# Side-chain chemistry of an antibody Fv against an OmpA-like domain

A site that mixes charged, polar and hydrophobic side chains poses a chemical problem: a binder must cover the nonpolar surface without burying polar groups unpartnered. Here that site spans helices and a loop of an OmpA-like domain-containing protein from Flavobacteriaceae, and the binder is an antibody Fv. All structures and binding effects here come from computation, not experiment.

Target sequence: MYFDFDRYNIRKDAAVELAKILVAMEEYPEIVINIESHTDQRGSEEYNEILSAKRAASTRSWLIENGIAVERLTAKGYGESQPLINCNEGDCSDDDHQLNRRSVFLVQE

Starting design: VH: EVQLVESGPSLVKPSQTLSLTCSVTGDSFSPSDWNWIRKFPGNKLEFMGYIFDKDLAFYKPSLKSRISITRDTSKNQYFLQLNSVTAEDTATYYCARDVFFLEVGGEAMAYWGQGTSVTVSS VL: DIQMTQTTSSLSASLGDGITISCRASQDISNYLNWYQQKPDGTVKLLIYYASNLQSGVPSRFSGSGSGTDYSLTISNLEQEDIATYFCQQNSSLLYTFGGGTKLEIK

The two are predicted to dock like this:
């Protein structure tokens, strides 16, 4: 699921994806999800570390408020350190930057 | 109910370190920003920085070289240290805690301490 | 840095009046704007979050509006307790900034 530039709020399209995660977690009550969140490669590493942590926390909070138990969710930000598309040479489109501004869901069990 | 109370010295000498404590009471469940704000004579507010979660600190760039914000979750406290103070650091210091309004994606400082007055003078 | 401007530093109004306080951002902040009230005793409380949402416990005579770079706080039916300084604050970026404040006096 994706975020706008410099934002950590849940977009309308992201809420649709989260609703699918919610249904899966309700169907399989033993599933634990690890949330990993990322930024694009613009701005400082320090700024992006916090921004990604806020993206992960925002994603986790959405699922908790929709009824998922807190112990079933972890959240961690990676800043700009794990891009899908490497943009360090400035060779990225706005769409490429968008692909990097994301949260990823990893099933732990 | 969540309550915040600032504590620390009211008078600090130039070149010393200003150290303030924010004590938090009431139950808090979610990660949020734990802010330090100051008000100068003349009623101008300045955002100084915050600590997010337990260890991710963010600082106003002009203060970054001399500010530190830390947290002790076991005591429900967080701290401001401001090094090398001058008379220009004379202000009322507030701690404030954000609430995340998930429905609209907004965040705002819903809980404030009463403020503590600090004078930097010889 | 996003600069927040409150062009009116003080206002004077009568009990029962309505007033509007303006706040302008140096760039689009997409409604990531909050309003705070600081009483003369120094206590601060949140009034409005995300441009137009009323915080719990705040009287409905307070309202917020605006978009983009231009925002307003409106107070109707002024009461004695509304004597305060009003600050806007943006959190469109992680570096929060405040407006210069507008002091309200009731005559």
């Amino acid at each position: 699921m994706y975020f706008d530039f410099d934002r950590y709020n849940i977009r309308k399209d992201a809420a649709v994806e989260l609703a699918k995660i919610l249904v899966a977690m309700e169907e399989y009550p033993e599933i634990v999800i690890n949330i990993e969140s990322h930024t694009d490669q613009r701005g400082s590493e320090e700024y992006n570390e916090i921004l990604s942590a806020k993206r992960a926390a925002s994603t986790r909070s959405w699922l908790i408020e929709n009824g998922i138990a807190v112990e079933r969710l972890t959240a961690k930000g990676y800043g700009e350190s794990q891009p899908l598309i490497n943009c360090n040479e400035g060779d990225c489109s706005d769409d490429d930057h968008q692909l990097n501004r994301r949260s990823v869901f990893l099933v732990q069990e | 109910e969540v309550q915040l109370v600032e504590s620390g010295p009211s008078l600090v000498k130039p070149s010393q370190t200003l150290s303030l404590t924010c004590s938090v009471t009431g139950d808090s469940f979610s990660p949020s920003d734990w802010n330090w704000i100051r008000k100068f004579p003349g009623n101008k507010l300045e955002f100084m920085g915050y600590i997010f979660d337990k260890d991710l600190a963010f600082y106003k760039p002009s203060l970054k070289s001399r500010i530190s914000i830390t947290r002790d979750t076991s005591k429900n406290q967080y701290f401001l240290q401001l090094n090398s103070v001058t008379a220009e650091d004379t202000a009322t210091y507030y701690c404030a805690r954000d609430v995340f309004f998930l429905e609209v994606g907004g965040e705002a400082m819903a809980y404030w301490g009463q403020g503590t007055s600090v004078t930097v003078s010889s | 840095d996003i600069q927040m401007t409150q062009t009116t530093s003080s206002l004077s109004a009568s009990l029962g009046d309505g007033i509007t306080i303006s706040c302008r951002a140096s760039q689009d902040i997409s409604n990531y704007l909050n309003w705070y009230q600081q009483k003369p005793d120094g206590t601060v409380k949140l009034l409005i979050y995300y441009a137009s949402n009323l915080q719990s416990g705040v009287p409905s005579r307070f309202s917020g509006s605006g978009s983009g770079t231009d925002y307003s706080l409106t107070i109707s039916n002024l009461e004695q307790e509304d004597i305060a300084t009003y600050f806007c604050q943006q959190n469109s970026s992680l570096l929060y900034t405040f407006g210069g404040g507008t002091k309200l006096e009731i005559k």

Binder residues carry H: (heavy chain) or L: (light chain), and target residues have no prefix. Numbering is sequential along each chain, not by an antibody scheme. Each variant is made from and compared with the working design, the best so far.

## 1. H:p.Phe29Gly

With H:p.Phe29Gly, the Fv is predicted to bind about as tightly as the starting design. The CDR-H1 phenylalanine rests against Ile64 and Val70, whereas glycine keeps no consistent contact. This hydrophobic patch apparently contributes little.

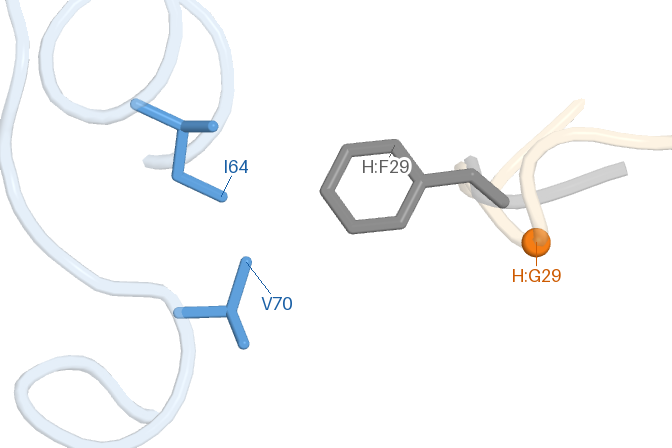
H:p.Phe29Gly near Ile64 and Val70, with the old side chain gray, the new one orange and target residues blue. Dashes in these pictures mark polar contacts in a single prediction; a bond that most other predictions lack is treated as absent in the text.

## 2. L:p.Leu94Thr

For L:p.Leu94Thr, the model expects binding to fall sharply. This CDR-L3 leucine nestles among Tyr47, Ile50, Leu51 and Lys54, with a backbone hydrogen bond to Tyr47. Threonine yields no reliable binding mode, perhaps because it is too short and polar for this largely hydrophobic hollow.

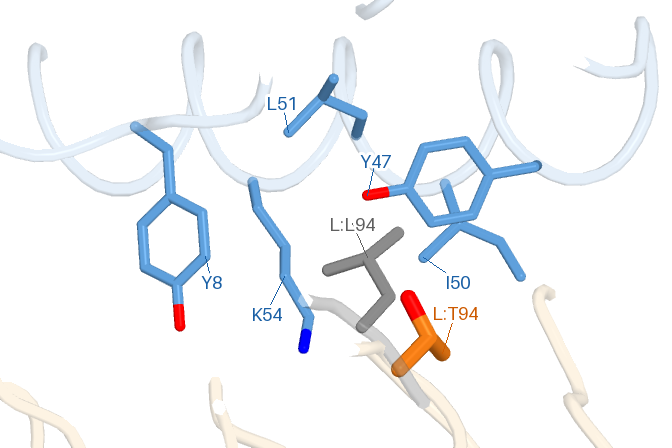
L:p.Leu94Thr with Tyr8, Tyr47, Ile50, Leu51 and Lys54.

## 3. H:p.Tyr50Leu

There is reason to expect that H:p.Tyr50Leu makes binding much weaker. The CDR-H2 tyrosine lies against Lys54. With leucine the complex cannot be modelled with confidence, so no new contacts are available to explain the loss.

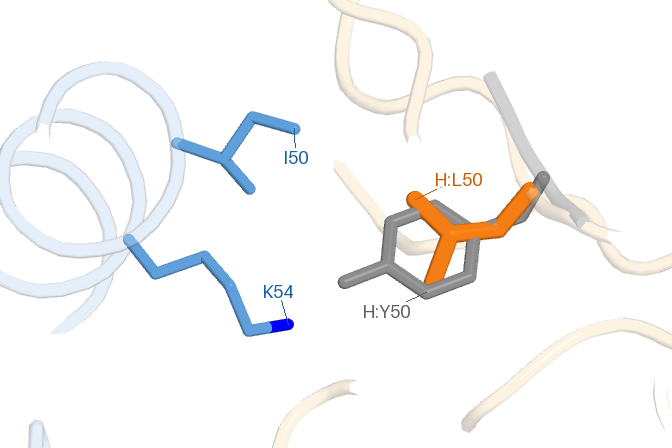
H:p.Tyr50Leu beside Ile50 and Lys54.

## 4. H:p.Phe100Arg

The H:p.Phe100Arg variant is predicted to bind much like the working design. In CDR-H3, phenylalanine's contact with Tyr8 gives way to arginine touching and hydrogen-bonding to Ser58, while H:Glu107 loses its salt bridge to Lys54. The gains and losses may cancel.

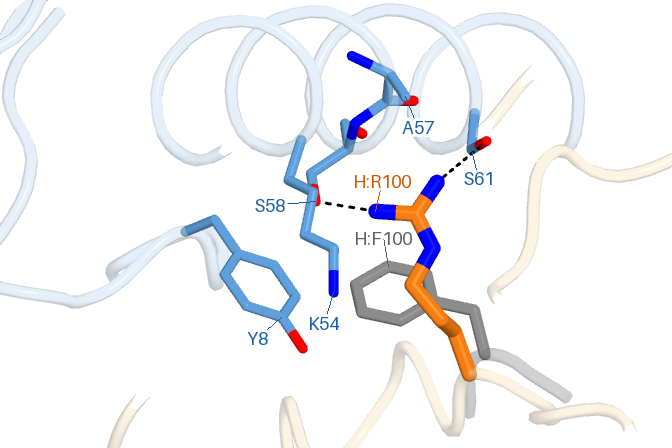
H:p.Phe100Arg with Tyr8, Lys54, Ala57, Ser58 and Ser61.

## 5. L:p.Tyr32Phe

For L:p.Tyr32Phe, the model expects binding to hold. The CDR-L1 tyrosine leans on Arg7 and hydrogen-bonds to Arg7 and Asn9. Phenylalanine loses those bonds but lies against both residues, suggesting that the ring matters more than its hydroxyl.

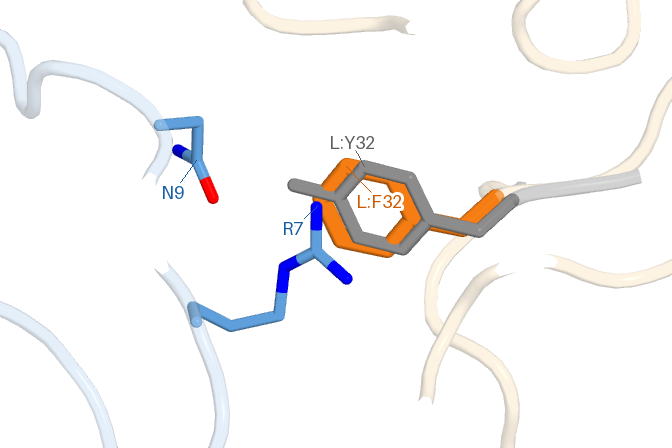
L:p.Tyr32Phe beside Arg7 and Asn9.

## 6. H:p.Phe52His

H:p.Phe52His is expected to make binding far weaker. The CDR-H2 phenylalanine covers Ala53 and Lys54 on a target helix, and histidine leaves the model without a credible complex. A smaller, more polar ring probably suits the alanine methyl and lysine's hydrocarbon stem poorly.

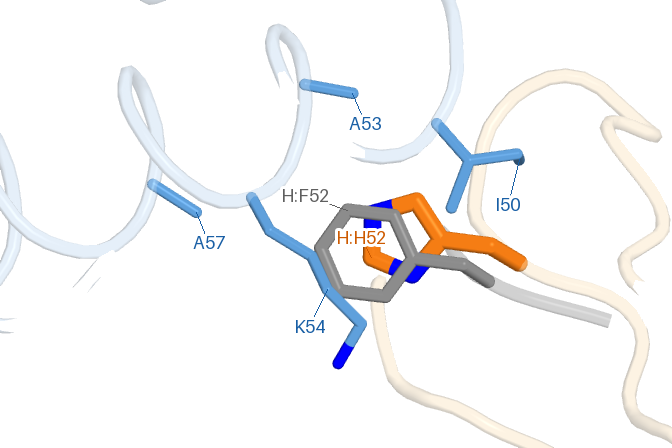
H:p.Phe52His with Ile50, Ala53, Lys54 and Ala57.

## 7. L:p.Ser93Thr

With L:p.Ser93Thr, the predicted grip on the target stays about the same. The CDR-L3 serine only grazes Asp6 and Tyr47, and threonine brushes these and Arg7. H:Glu107 gains contact with Tyr8, but the extra methyl seems to find nothing substantial to cover.

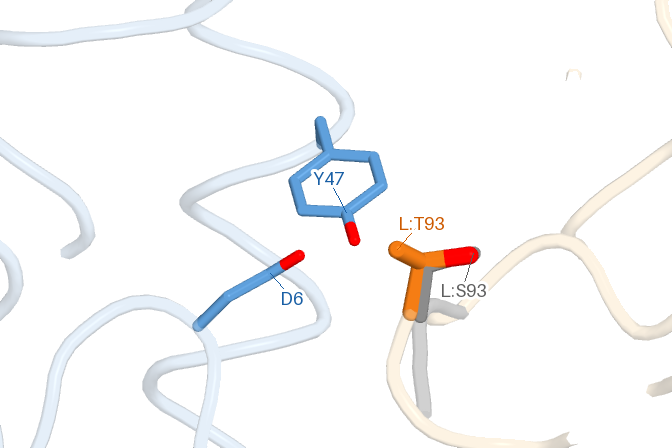
L:p.Ser93Thr near Asp6 and Tyr47.

## 8. H:p.Phe29Trp

For H:p.Phe29Trp, the model expects little change in binding. Tryptophan meets Ile64 and Val70 just as phenylalanine does. Since glycine also serves, side-chain size appears unimportant here.

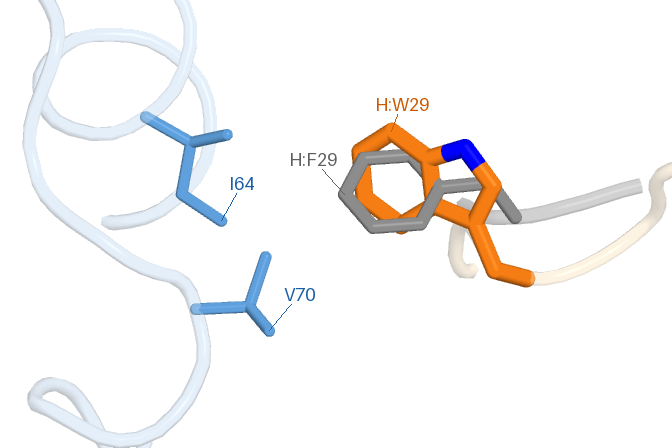
H:p.Phe29Trp against Ile64 and Val70.

## 9. L:p.Tyr32Glu

There is reason to expect that L:p.Tyr32Glu weakens binding. Glutamate trades tyrosine's ring contact and hydrogen bonds for a salt bridge with Arg7. The backbone hydrogen bonds from L:Asn91 to Arg7 and L:Leu94 to Tyr47 disappear, as does the contact of H:Phe100 with Tyr8. The ring, which phenylalanine retains, may seat the target loop better than a charge pair does.

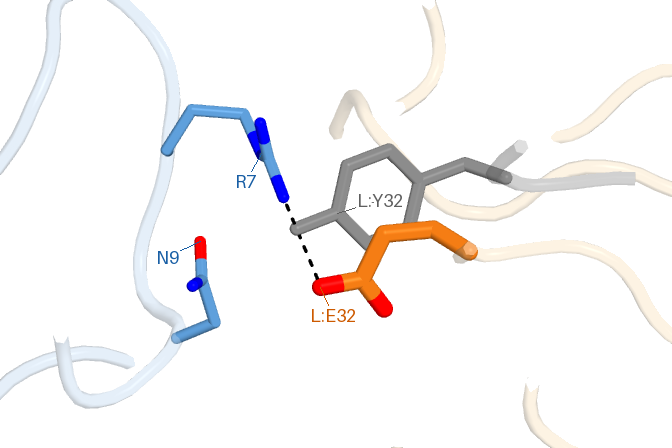
L:p.Tyr32Glu beside Arg7 and Asn9.

## 10. H:p.Tyr50Val

With H:p.Tyr50Val, the Fv is predicted to bind more tightly, and this variant becomes the working design. Valine gives up tyrosine's contact with Lys54 and makes no lasting one of its own, but the pose shifts. H:Phe52 gains Ile50, and H:Phe100 moves from Tyr8 to Ser61 and Trp62. Meanwhile H:Leu56 leaves Glu49, and H:Glu107 loses its hydrogen bond to Tyr8.

The benefit probably comes from this reseating. Valine's short, β-branched shape may allow a fit that leucine does not, though the contacts leave that unexplained.

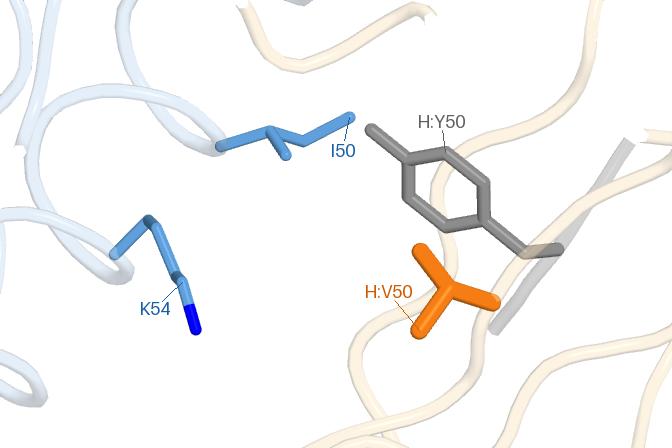
H:p.Tyr50Val near Ile50 and Lys54.

## 11. H:p.Gly105Tyr

For H:p.Gly105Tyr, the model expects binding to fall. This CDR-H3 glycine forms a backbone-to-backbone hydrogen bond with Ile10. Tyrosine instead touches Ile10, Lys12, Ala15 and Trp62, and H:Phe100 gains Glu65. The added surface apparently cannot replace the close main-chain approach that glycine permits.

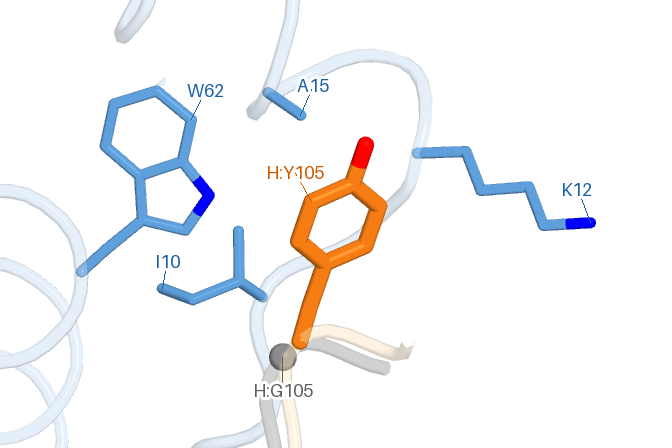
H:p.Gly105Tyr among Ile10, Lys12, Ala15 and Trp62.

## 12. L:p.Leu94Arg

L:p.Leu94Arg is expected to make binding much weaker. In the shifted pose, leucine sits among Tyr8, Tyr47, Leu51 and Lys54. Arginine, like threonine, gives no trustworthy complex. It would bring a positive charge into the hollow beside Lys54, and both results suggest a need for a fitted nonpolar side chain.

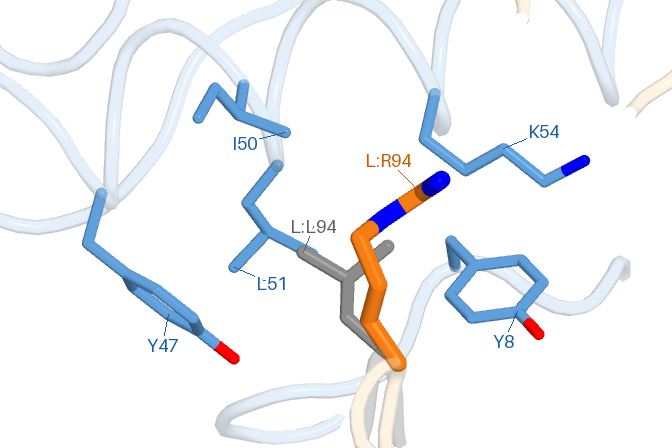
L:p.Leu94Arg laid onto the earlier design's pose, with Tyr8, Tyr47, Ile50, Leu51 and Lys54.

## 13. H:p.Phe100Tyr

The H:p.Phe100Tyr variant is predicted to bind more loosely. Phenylalanine now lies against Ser61 and Trp62, while tyrosine touches Ser58 and Ser61, hydrogen-bonds to Ser58 and loses Trp62. The hydroxyl may draw the ring away from its aromatic partner. Arginine's tolerated bond to Ser58 belongs to the earlier pose, which has no such Trp62 contact to lose.

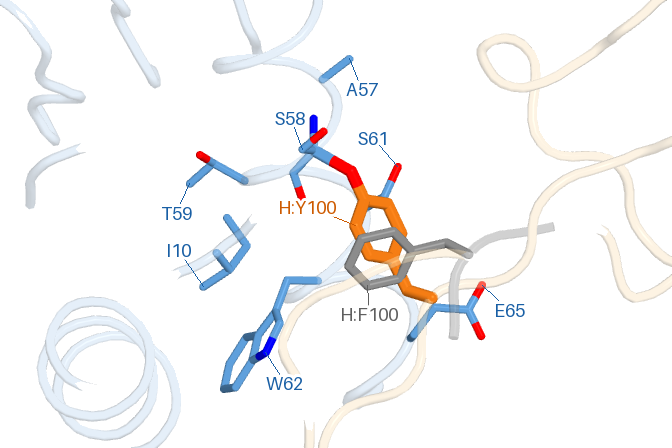
H:p.Phe100Tyr with surrounding residues including Ile10, Ser58, Ser61 and Trp62.

## 14. L:p.Ser93Asn

For L:p.Ser93Asn, the model expects binding to rise, and the mutation joins H:p.Tyr50Val in the working design. Serine only skims Asp6 and Tyr8, but asparagine lies against Asp6 and hydrogen-bonds to it. H:Leu56 also gains Ile50. The amide plausibly supplies a donor at a distance that serine and threonine cannot span.

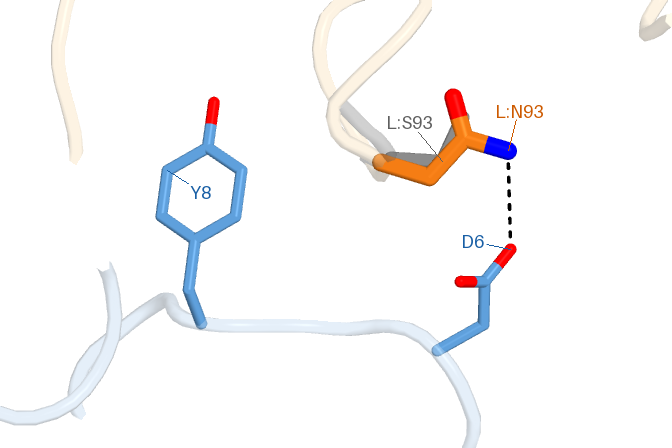
L:p.Ser93Asn beside Asp6 and Tyr8.

## 15. L:p.Asn93Arg

There is reason to expect that L:p.Asn93Arg makes binding weaker. Arginine replaces asparagine's hydrogen bond to Asp6 with a salt bridge, but also presses against Arg7. Repulsion between the positive charges likely outweighs the new pairing.

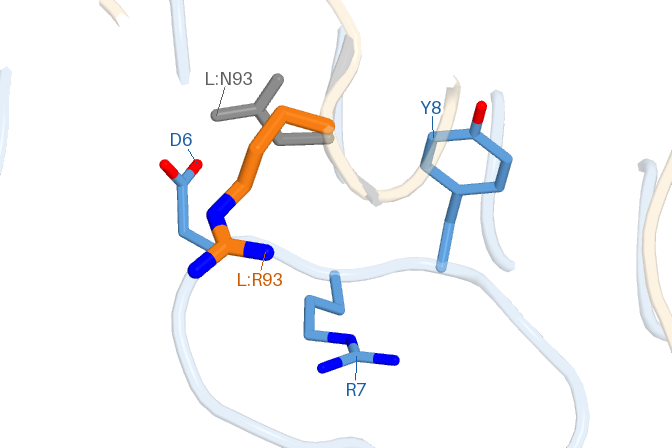
L:p.Asn93Arg with Asp6, Arg7 and Tyr8.

## 16. L:p.Tyr96Val

With L:p.Tyr96Val, the Fv is predicted to bind about as well as the working design, which stays unchanged. This CDR-L3 tyrosine hydrogen-bonds to Lys54 at the start but now only brushes Tyr8, so valine seems to sacrifice little by falling out of contact. Elsewhere, the binder's H:Lys54 gains a hydrogen bond to the Ala75 backbone, and H:Leu56 loses Ile50.

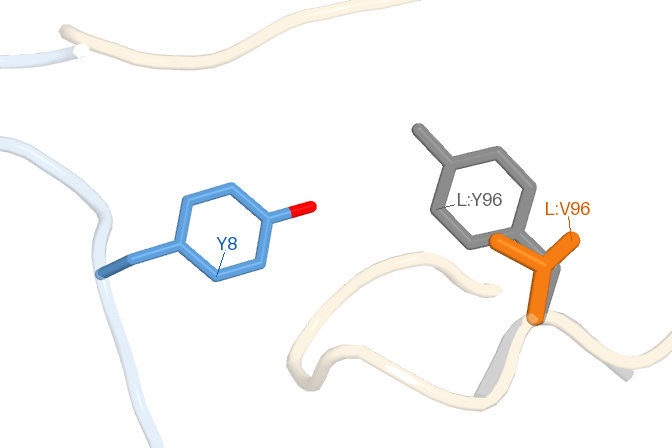
L:p.Tyr96Val near Tyr8.

## 17. H:p.Phe100Val

For H:p.Phe100Val, the model expects binding to drop steeply. Phenylalanine here spans Ile10, Ser58, Ser61 and Trp62, of which valine keeps only Trp62. H:Leu56 loses Ile50, and L:Tyr32 loses its hydrogen bond to Asn9. New hydrogen bonds (H:Glu107 to Ser58, the L:Asn91 backbone to Asn9) and L:Tyr32 settling against Arg7 do not compensate. Valine is probably too small to fill the space.

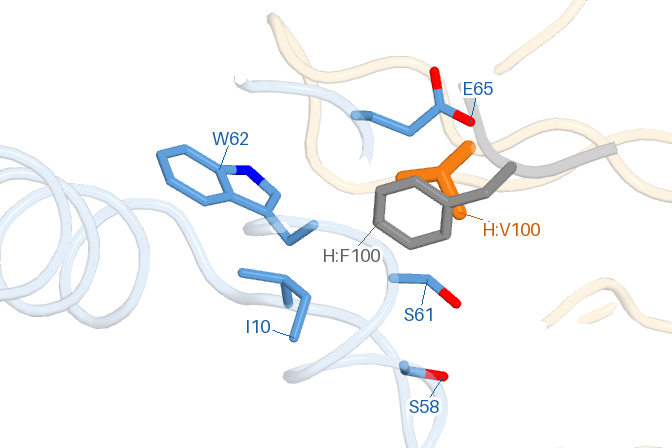
H:p.Phe100Val with Ile10, Ser58, Ser61, Trp62 and Glu65.

## The final design and what the target wants

The best design overall is variant 14, carrying H:p.Tyr50Val and L:p.Ser93Asn. It is predicted to bind far more strongly than the starting design, with a confidently modelled interface.

Final design: VH: EVQLVESGPSLVKPSQTLSLTCSVTGDSFSPSDWNWIRKFPGNKLEFMGVIFDKDLAFYKPSLKSRISITRDTSKNQYFLQLNSVTAEDTATYYCARDVFFLEVGGEAMAYWGQGTSVTVSS VL: DIQMTQTTSSLSASLGDGITISCRASQDISNYLNWYQQKPDGTVKLLIYYASNLQSGVPSRFSGSGSGTDYSLTISNLEQEDIATYFCQQNSNLLYTFGGGTKLEIK

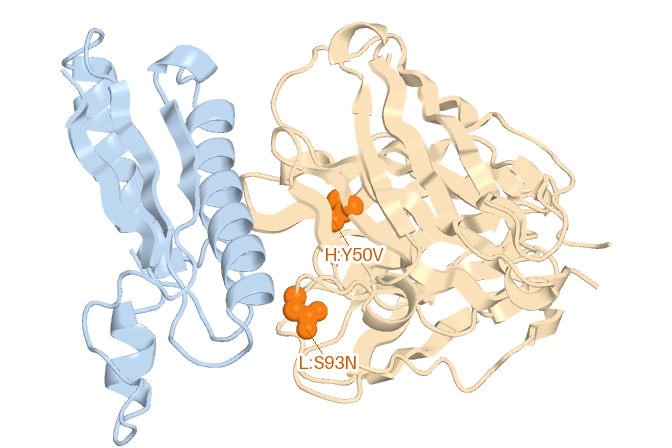
The whole final complex, with the target pale blue, the binder pale orange and the side chains that differ from the start as orange spheres.

The predictions favor well-fitted hydrophobic side chains on the helical surface. These are L:Leu94 among Tyr8, Tyr47, Ile50, Leu51 and Lys54; H:Phe52 over Ile50, Ala53 and Lys54; and H:Phe100 between Ile10 and Trp62. Behind the contact surface they favor H:Val50, with leucine a poor substitute. The salt bridges from H:Asp33 and H:Glu107 to Lys54 and from H:Lys64 to Glu46 appear in both the starting and final designs, but no variant mutates these residues.

Along the loop from Asp6 to Ile10, the predictions favor a neutral amide at L:Asn93, an aromatic ring at L:Tyr32, and H:Gly105 for backbone pairing. H:Phe29 and, in the final pose, L:Tyr96 appear to contribute little.

In the final pose, the predictions argue against smaller or more polar replacements for the hydrophobic anchors, bulk at H:Gly105 and positive charge beside Arg7. They also caution against chasing salt bridges: those introduced at L:32 and L:93 both come with weaker predicted binding.